Side-chain swaps in an antibody Fv designed against a RelE/ParE family toxin

The starting design was an antibody Fv modelled with its loops across a largely basic face of a type II toxin-antitoxin system RelE/ParE family toxin from Alteromonadaceae. All structures and binding effects were computed, not measured.

Target: MLPIHIQVKAKDDLKKILMHSVEEWGLERAERYYDDLTAGIASIADNPQIGFARDDIKAGYRQLAVEKHAVFYRVTKSKIHIIRILHERMLKSGHL

Starting design: VH: EVQLVESGGGLVQPGGSLRLSCAASGFTLSDYDIHWVRQAPGKGLEWVGLIDQSLGGIIYDPKFQDRATISADNSKNTAYLQMNSLRAEDTAVYYCAREDNDALIYWGQGTLVTVSS VL: DIQMTQSPSSLSASVGDRVTITCRASRDIDDDLNWYQQKPGKAPKVLIYYADNLEEGVPSRFSGSGSGTDYTLTISSLQPEDFATYYCLQYEDLPLTFGQGTKVEIK

A model of the two together, with the target as the first chain:
């Protein structure tokens, strides 16, 4: 299985998601959501083809819907790169 | 052939503003993250921020966030860095760089900004 | 912010010498480290990415190693064109941060 590499922008996305989720839902529900989200990211290693092709954004990009977020990633020979984790309502600007 | 050329540097008084340009050729600007990095004379490199046009987003080092603006004009294939409220410590060569695979691979030759009375 | 500390800050060496430069991160950066060379008046040029991957076109005398918080750039046999300042850059977390640089001079 290829290792998952979370790029700096995706790490920043995750920090913001956790912070906003705690503010909105409280700690317990935010932690469950975070666990579901990270489990969805982890599942990409088992099946790199699980997401939809998004070559329209950039060659090699794929998208996986996890809960209220889209996980954008690409697969190289050595790694699966997690590029961004965007709320579904933000997909309008990412779909341009 | 990938190329980046910075321009717009020069002499500015403290408290002033300046807009730097990063003209790209050999690739489509909006397909790649563009970073701004600066270097004070005789000093090391300092990251300023980035623009991701592909999936959207502009991210700054927090110390610049309230006075820097990164933008792009895709019709000119050019990225910009606007700096406001300039101080003497902002004197530096400013570079733009294109990211490939978590590395800043292609750099311009830089443009010098001098902040002096 | 992740602090990057390079050592030494400068060194003098002869052509043919083995040179090592170290970079220490304030916390684990999981091999998200790049090495750059900068010659006077020029932009930085990437040598190594992901701690130990040599960029295309870079001479094989350059190599990277390390893990966790401690990383090393090695020049196995110093050449006249290797006089430069070398920087590490961590790519683990934002803001991206550079080491302060290591100047390599010829004896």

Numbering is sequential along each chain; binder residues are marked VH or VL, and unmarked residues are the toxin's. Acidic side chains from both antibody chains paired with Lys9, Lys11 and Lys15 on a toxin helix and with Arg84 on a strand, while VH Leu55 rested in a mostly hydrophobic patch.

The first candidate changed VH leucine 55 to valine and VH aspartate 102 to threonine. The leucine lay against Ile57, Tyr61, Phe72 and Arg84; the aspartate hydrogen-bonded to His5 and touched Gln7. The pair came out far behind in the prediction. No reliable pose emerged, so the contacts could not show why.

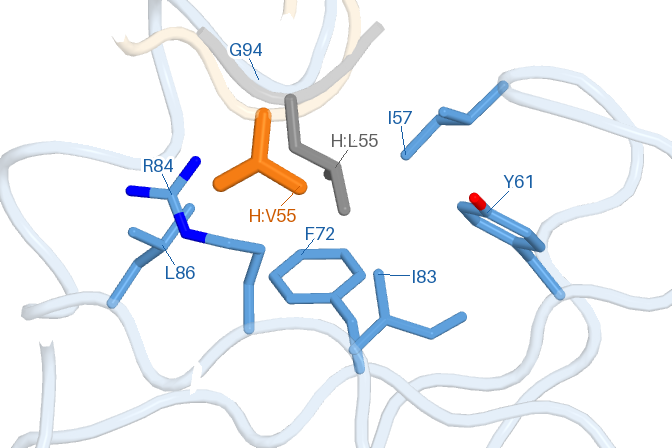
VH leucine 55 to valine, overlaid on the earlier pose near Ile57, Tyr61 and Phe72, with the old side chain gray, the new orange and toxin residues blue. In every panel, a dashed line is a polar contact in that particular model; the description keeps to bonds found in a majority of the models.

VH leucine 55 to serine altered the same hydrophobic contact alone. The modelled interaction became much weaker, again without a dependable pose. A small polar side chain probably could not cover the patch.

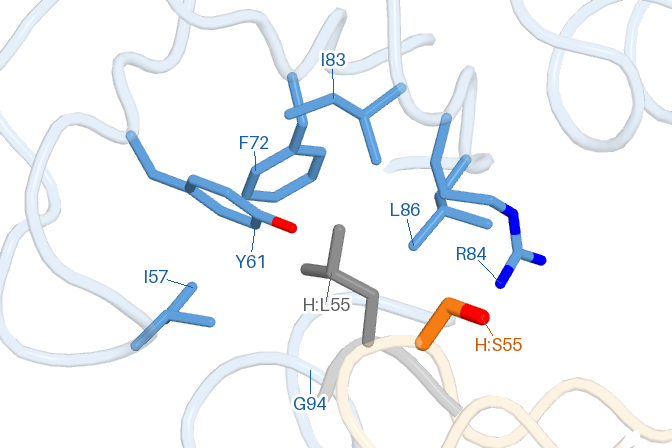
VH leucine 55 to serine, overlaid on the earlier pose near Ile57, Tyr61 and Phe72.

VH aspartate 31 to threonine replaced a residue whose backbone hydrogen-bonded to Lys58. The swap was predicted to boost binding and entered the working design. Threonine made the same bond, leaving the gain unexplained.

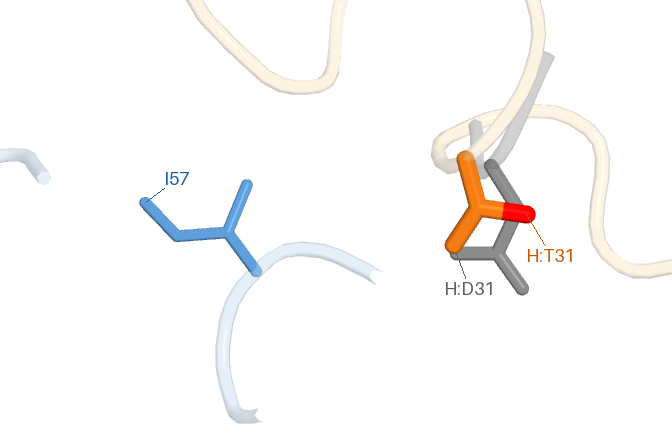
VH aspartate 31 to threonine, beside Ile57.

The next candidate combined VH leucine 50 to tyrosine with VL leucine 94 to arginine. The former leucine grazed Lys9, and the latter leaned on Val8 and Asp12. Predicted binding fell sharply, and the complex could not be placed with confidence. Larger side chains may have crowded the helix, whose lysines could also repel arginine.

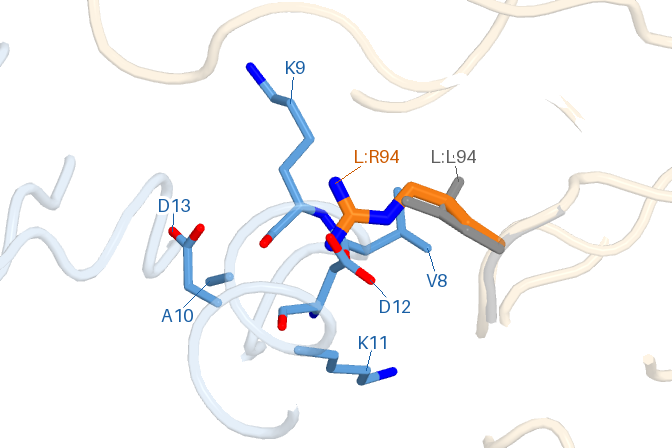
VL leucine 94 to arginine, overlaid on the earlier pose near Val8, Lys11 and Asp12.

VH threonine 31 to aspartate, at the backbone bond to Lys58, was paired with VL tyrosine 91 to aspartate, where the ring covered Val8. Together they were predicted to be strongly deleterious. The Lys58 bond survived, but VL Asp91 only skimmed Val8 and Lys11, and the third VH loop lost hydrogen bonds to Gln7 and Val8. Uncovering Val8 probably added to the cost of undoing the earlier swap.

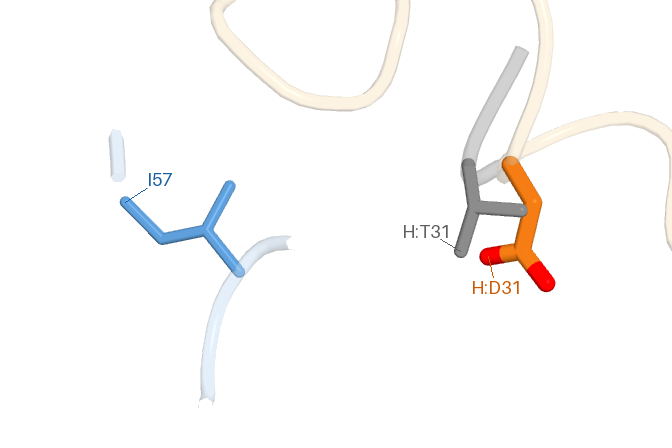
VH threonine 31 to aspartate, beside Ile57.

Another candidate changed VH serine 54 to alanine and VL tyrosine 50 to tryptophan. The serine brushed Ile57, Tyr61 and Leu96, while the tyrosine lay against His5 and His81. The modelled interaction got stronger, and both swaps were kept. Tryptophan met Lys79 and His81, and alanine remained peripheral. The broader ring may have fitted better, although neither swap was tested alone.

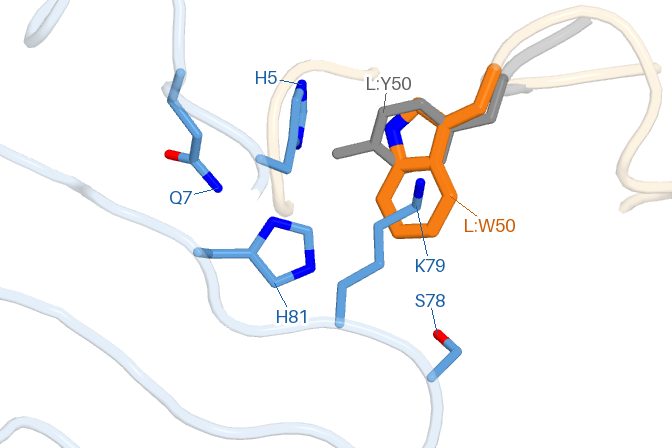
VL tyrosine 50 to tryptophan, with His5, Lys79 and His81.

VH asparagine 101 to aspartate came with VL glutamate 55 to phenylalanine. The asparagine then hydrogen-bonded to Gln7 and touched His81; the glutamate had no lasting toxin contact. This candidate came out ahead in the prediction and became the working design. VH Asp101 retained both contacts and added a salt bridge to Arg74, a plausible source of the gain. VL Phe55 made no stable contact, but an indirect contribution remained possible.

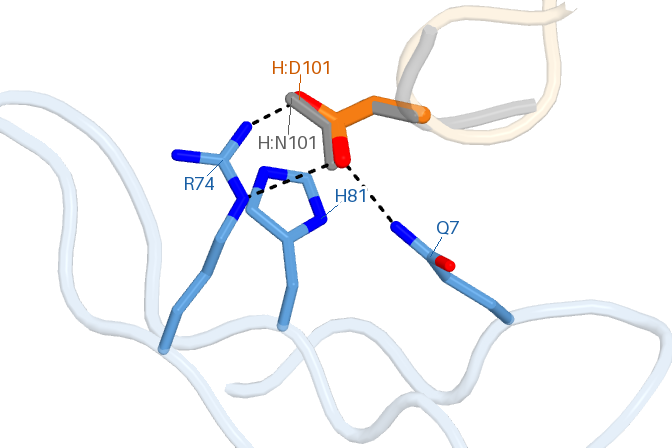
VH asparagine 101 to aspartate, with Gln7, Arg74 and His81.

VH glycine 56 to tryptophan and VH aspartate 101 to glutamate followed. The glycine backbone bonded to Arg84, and the aspartate engaged Gln7, Arg74 and His81. The pair was predicted to diminish binding. Tryptophan reached His95 and Leu96, the Arg84 backbone bond shifted to VH Leu55, and glutamate held only Arg74. The longer acid may have fitted poorly, or the loop may have needed glycine's flexibility.

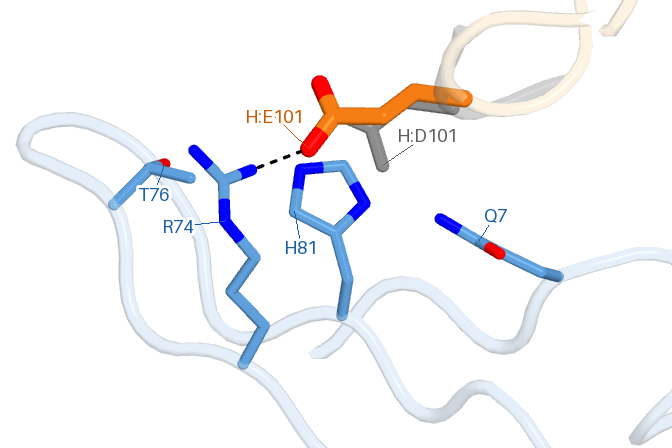
VH aspartate 101 to glutamate, with Gln7, Arg74 and His81.

VH tyrosine 32 to arginine replaced a ring resting on Lys58, while VH aspartate 101 to asparagine replaced the partner of Arg74. The candidate fell far behind in the prediction. Arginine put a positive charge near Lys58, and asparagine scarcely reached Arg74. Repulsion and the missing salt bridge probably both contributed.

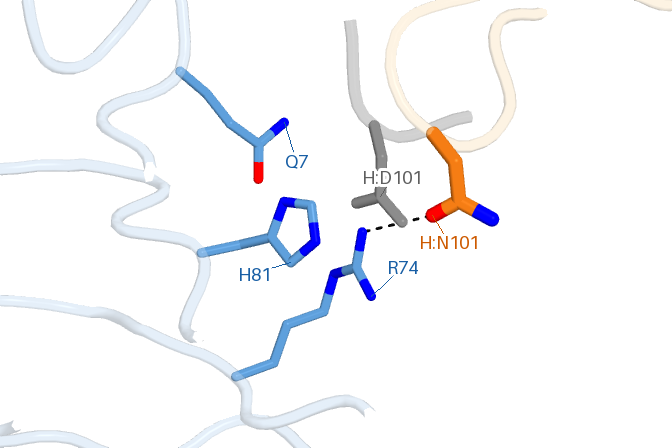
VH aspartate 101 to asparagine, with Gln7, Arg74 and His81.

Next came VH alanine 54 to valine and VH aspartate 102 to tyrosine. The alanine grazed Ile57 and Leu96; the aspartate nestled against His5, Gln7 and Val8, bonding to the Val8 backbone. The modelled interaction weakened greatly. Valine stayed peripheral, while tyrosine bonded to Gln7 and Arg74 instead of Val8, and VH Asp101 lost its Gln7 bond. The bulky ring may have displaced the loop.

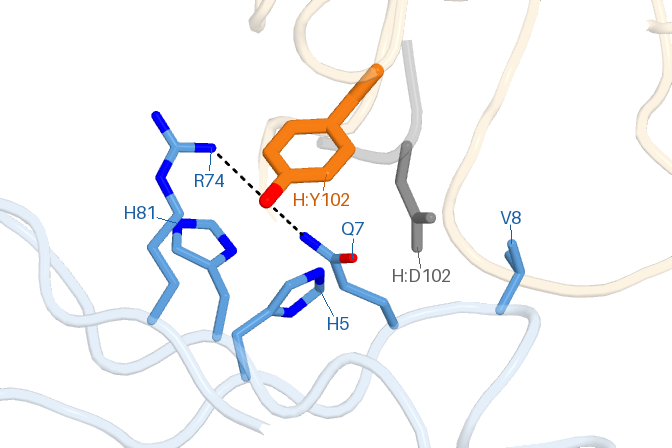
VH aspartate 102 to tyrosine, with Gln7, Val8 and Arg74.

VL tyrosine 91 to proline and VL aspartate 93 to valine changed the residues covering Val8 and pairing with Lys15, respectively. They were predicted to be deleterious. Both replacements made only glancing contacts, suggesting a cost from lost packing, the lost salt bridge or both.

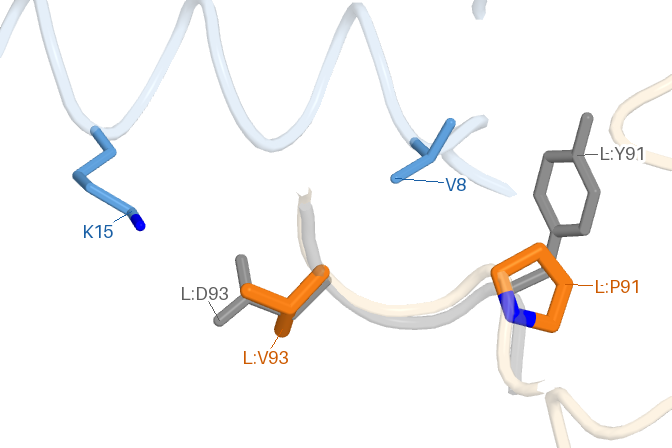
VL tyrosine 91 to proline and VL aspartate 93 to valine, with Val8 and Lys15.

VH leucine 55 to phenylalanine, in the hydrophobic patch, was combined with VH aspartate 102 to asparagine, against His5, Gln7 and Val8. This candidate came out behind in the prediction. Both residues kept their partners, but VH Gly56 lost its bond to Arg84. The ring may have nudged its loop, or the missing negative charge may have mattered on this basic surface.

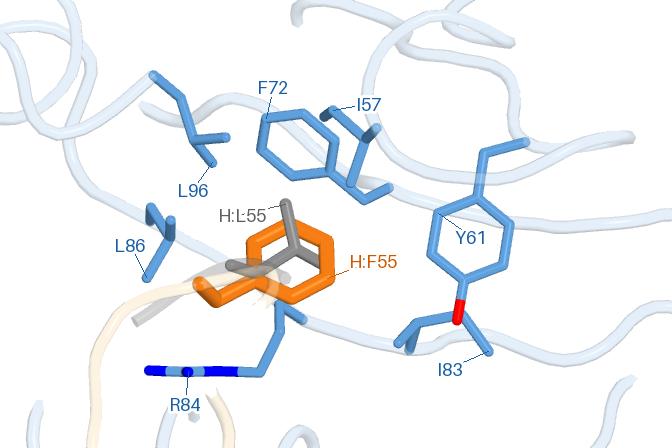
VH leucine 55 to phenylalanine, with Ile57, Tyr61, Phe72 and Arg84.

VH aspartate 33 to tyrosine exchanged a salt-bridge partner of Lys9. It was predicted to diminish binding severely. Tyrosine still touched Lys9, but VH Asp52 also let go of that lysine. Packing apparently could not replace the charge pairing.

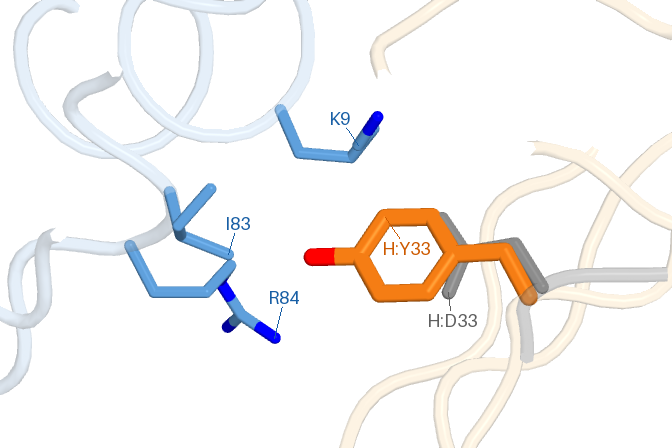
VH aspartate 33 to tyrosine, with Lys9, Ile83 and Arg84.

VL glutamate 92 to valine exchanged a residue that lay along Lys11 and paired with its charge. The swap was predicted to be neutral and was not retained. Valine preserved the packing, and the salt bridge was perhaps dispensable because VL Asp32 also paired with Lys11.

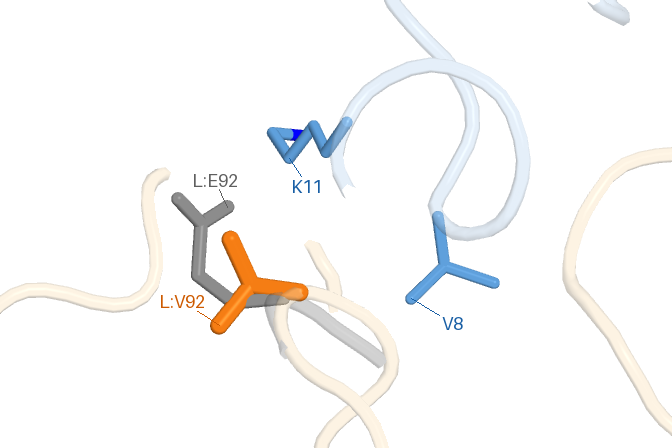
VL glutamate 92 to valine, with Val8 and Lys11.

VH aspartate 52 to leucine replaced the acid bridging Lys9 and Arg84. The modelled interaction became far weaker. Leucine merely rested on Lys9, and although VH Glu99 and VH Asp102 picked up that lysine, VL contacts with His5, Val8 and His81 disappeared. The aspartate probably helped orient the whole Fv.

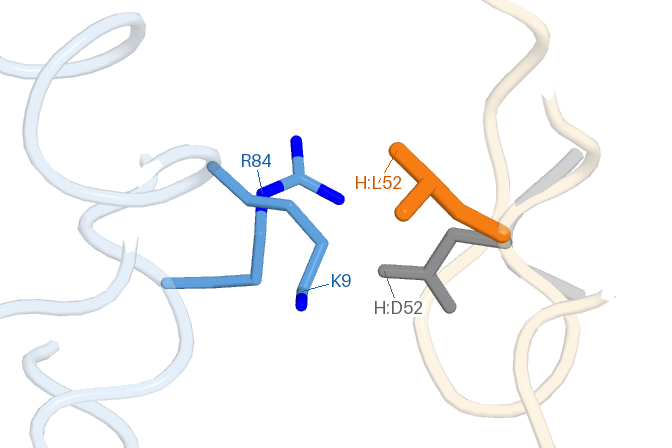
VH aspartate 52 to leucine, with Lys9 and Arg84.

VH tyrosine 32 to tryptophan enlarged the ring lying against Lys58. Predicted binding was essentially unchanged, and the working design kept tyrosine. Tryptophan made the same contact, suggesting that either ring could support the lysine's aliphatic stem.

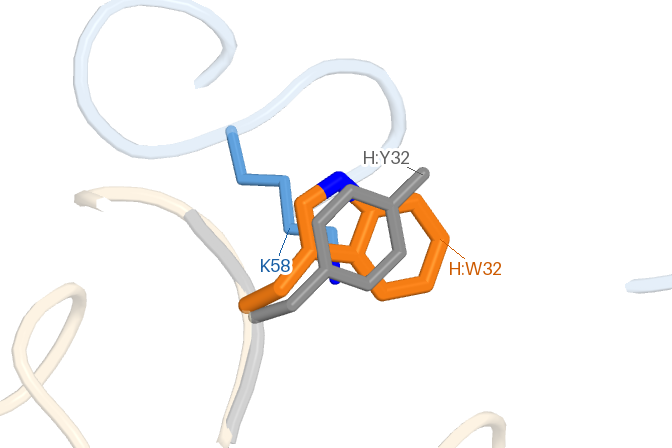
VH tyrosine 32 to tryptophan, beside Lys58.

VH alanine 54 to glycine, near Ile57 and Leu96, accompanied VH aspartate 102 to glycine, at the contact with His5, Gln7 and Val8. The pair was predicted to be highly deleterious. VH Gly54 stayed peripheral, VH Gly102 only brushed Gln7, and VH Asp101 lost its Gln7 bond. Lost contacts and looser loops were likely causes.

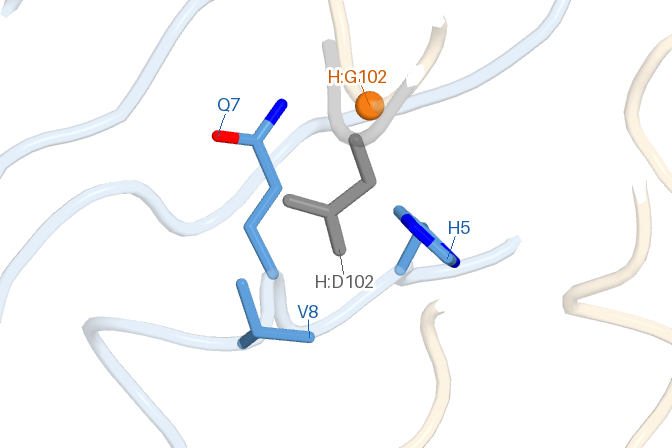
VH aspartate 102 to glycine, with His5, Gln7 and Val8.

The best design overall carried VH Thr31, VH Ala54, VH Asp101, VL Trp50 and VL Phe55. It came out far ahead of the start in the prediction, with a confidently modelled interface.

Final design: VH: EVQLVESGGGLVQPGGSLRLSCAASGFTLSTYDIHWVRQAPGKGLEWVGLIDQALGGIIYDPKFQDRATISADNSKNTAYLQMNSLRAEDTAVYYCAREDDDALIYWGQGTLVTVSS VL: DIQMTQSPSSLSASVGDRVTITCRASRDIDDDLNWYQQKPGKAPKVLIYWADNLFEGVPSRFSGSGSGTDYTLTISSLQPEDFATYYCLQYEDLPLTFGQGTKVEIK

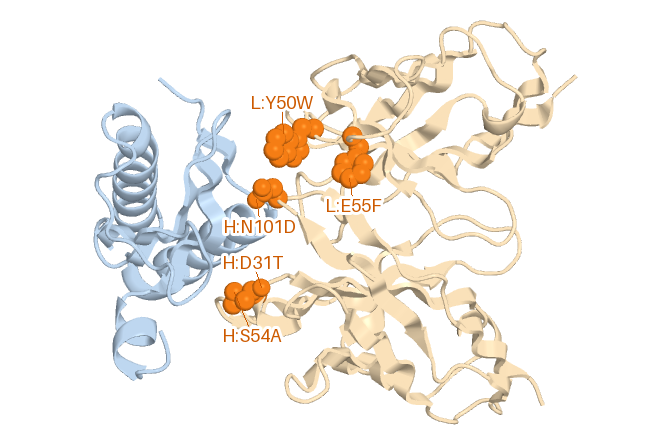
The final complex, with the toxin pale blue, the Fv pale orange and side chains differing from the start as orange spheres.

The predictions favored an acidic binder with a well-fitted hydrophobic anchor. Single swaps gave the clearest support to VH Asp33 and VH Asp52 around Lys9 and Arg84, and to VH Leu55 against Ile57, Tyr61 and Phe72; they also favored threonine over aspartate at VH 31. Paired swaps pointed less directly to aspartates at VH 101, facing Arg74, and VH 102, facing the Val8 backbone, along with VL Trp50 against His81 and VL Tyr91 and VL Leu94 over Val8. VH 32 tolerated another aromatic ring, and VL 92 could give up its charge. The predictions argued against removing the central acids, shrinking the leucine anchor, placing arginine near the toxin's lysines, or putting a bulky ring or glycine at VH 102.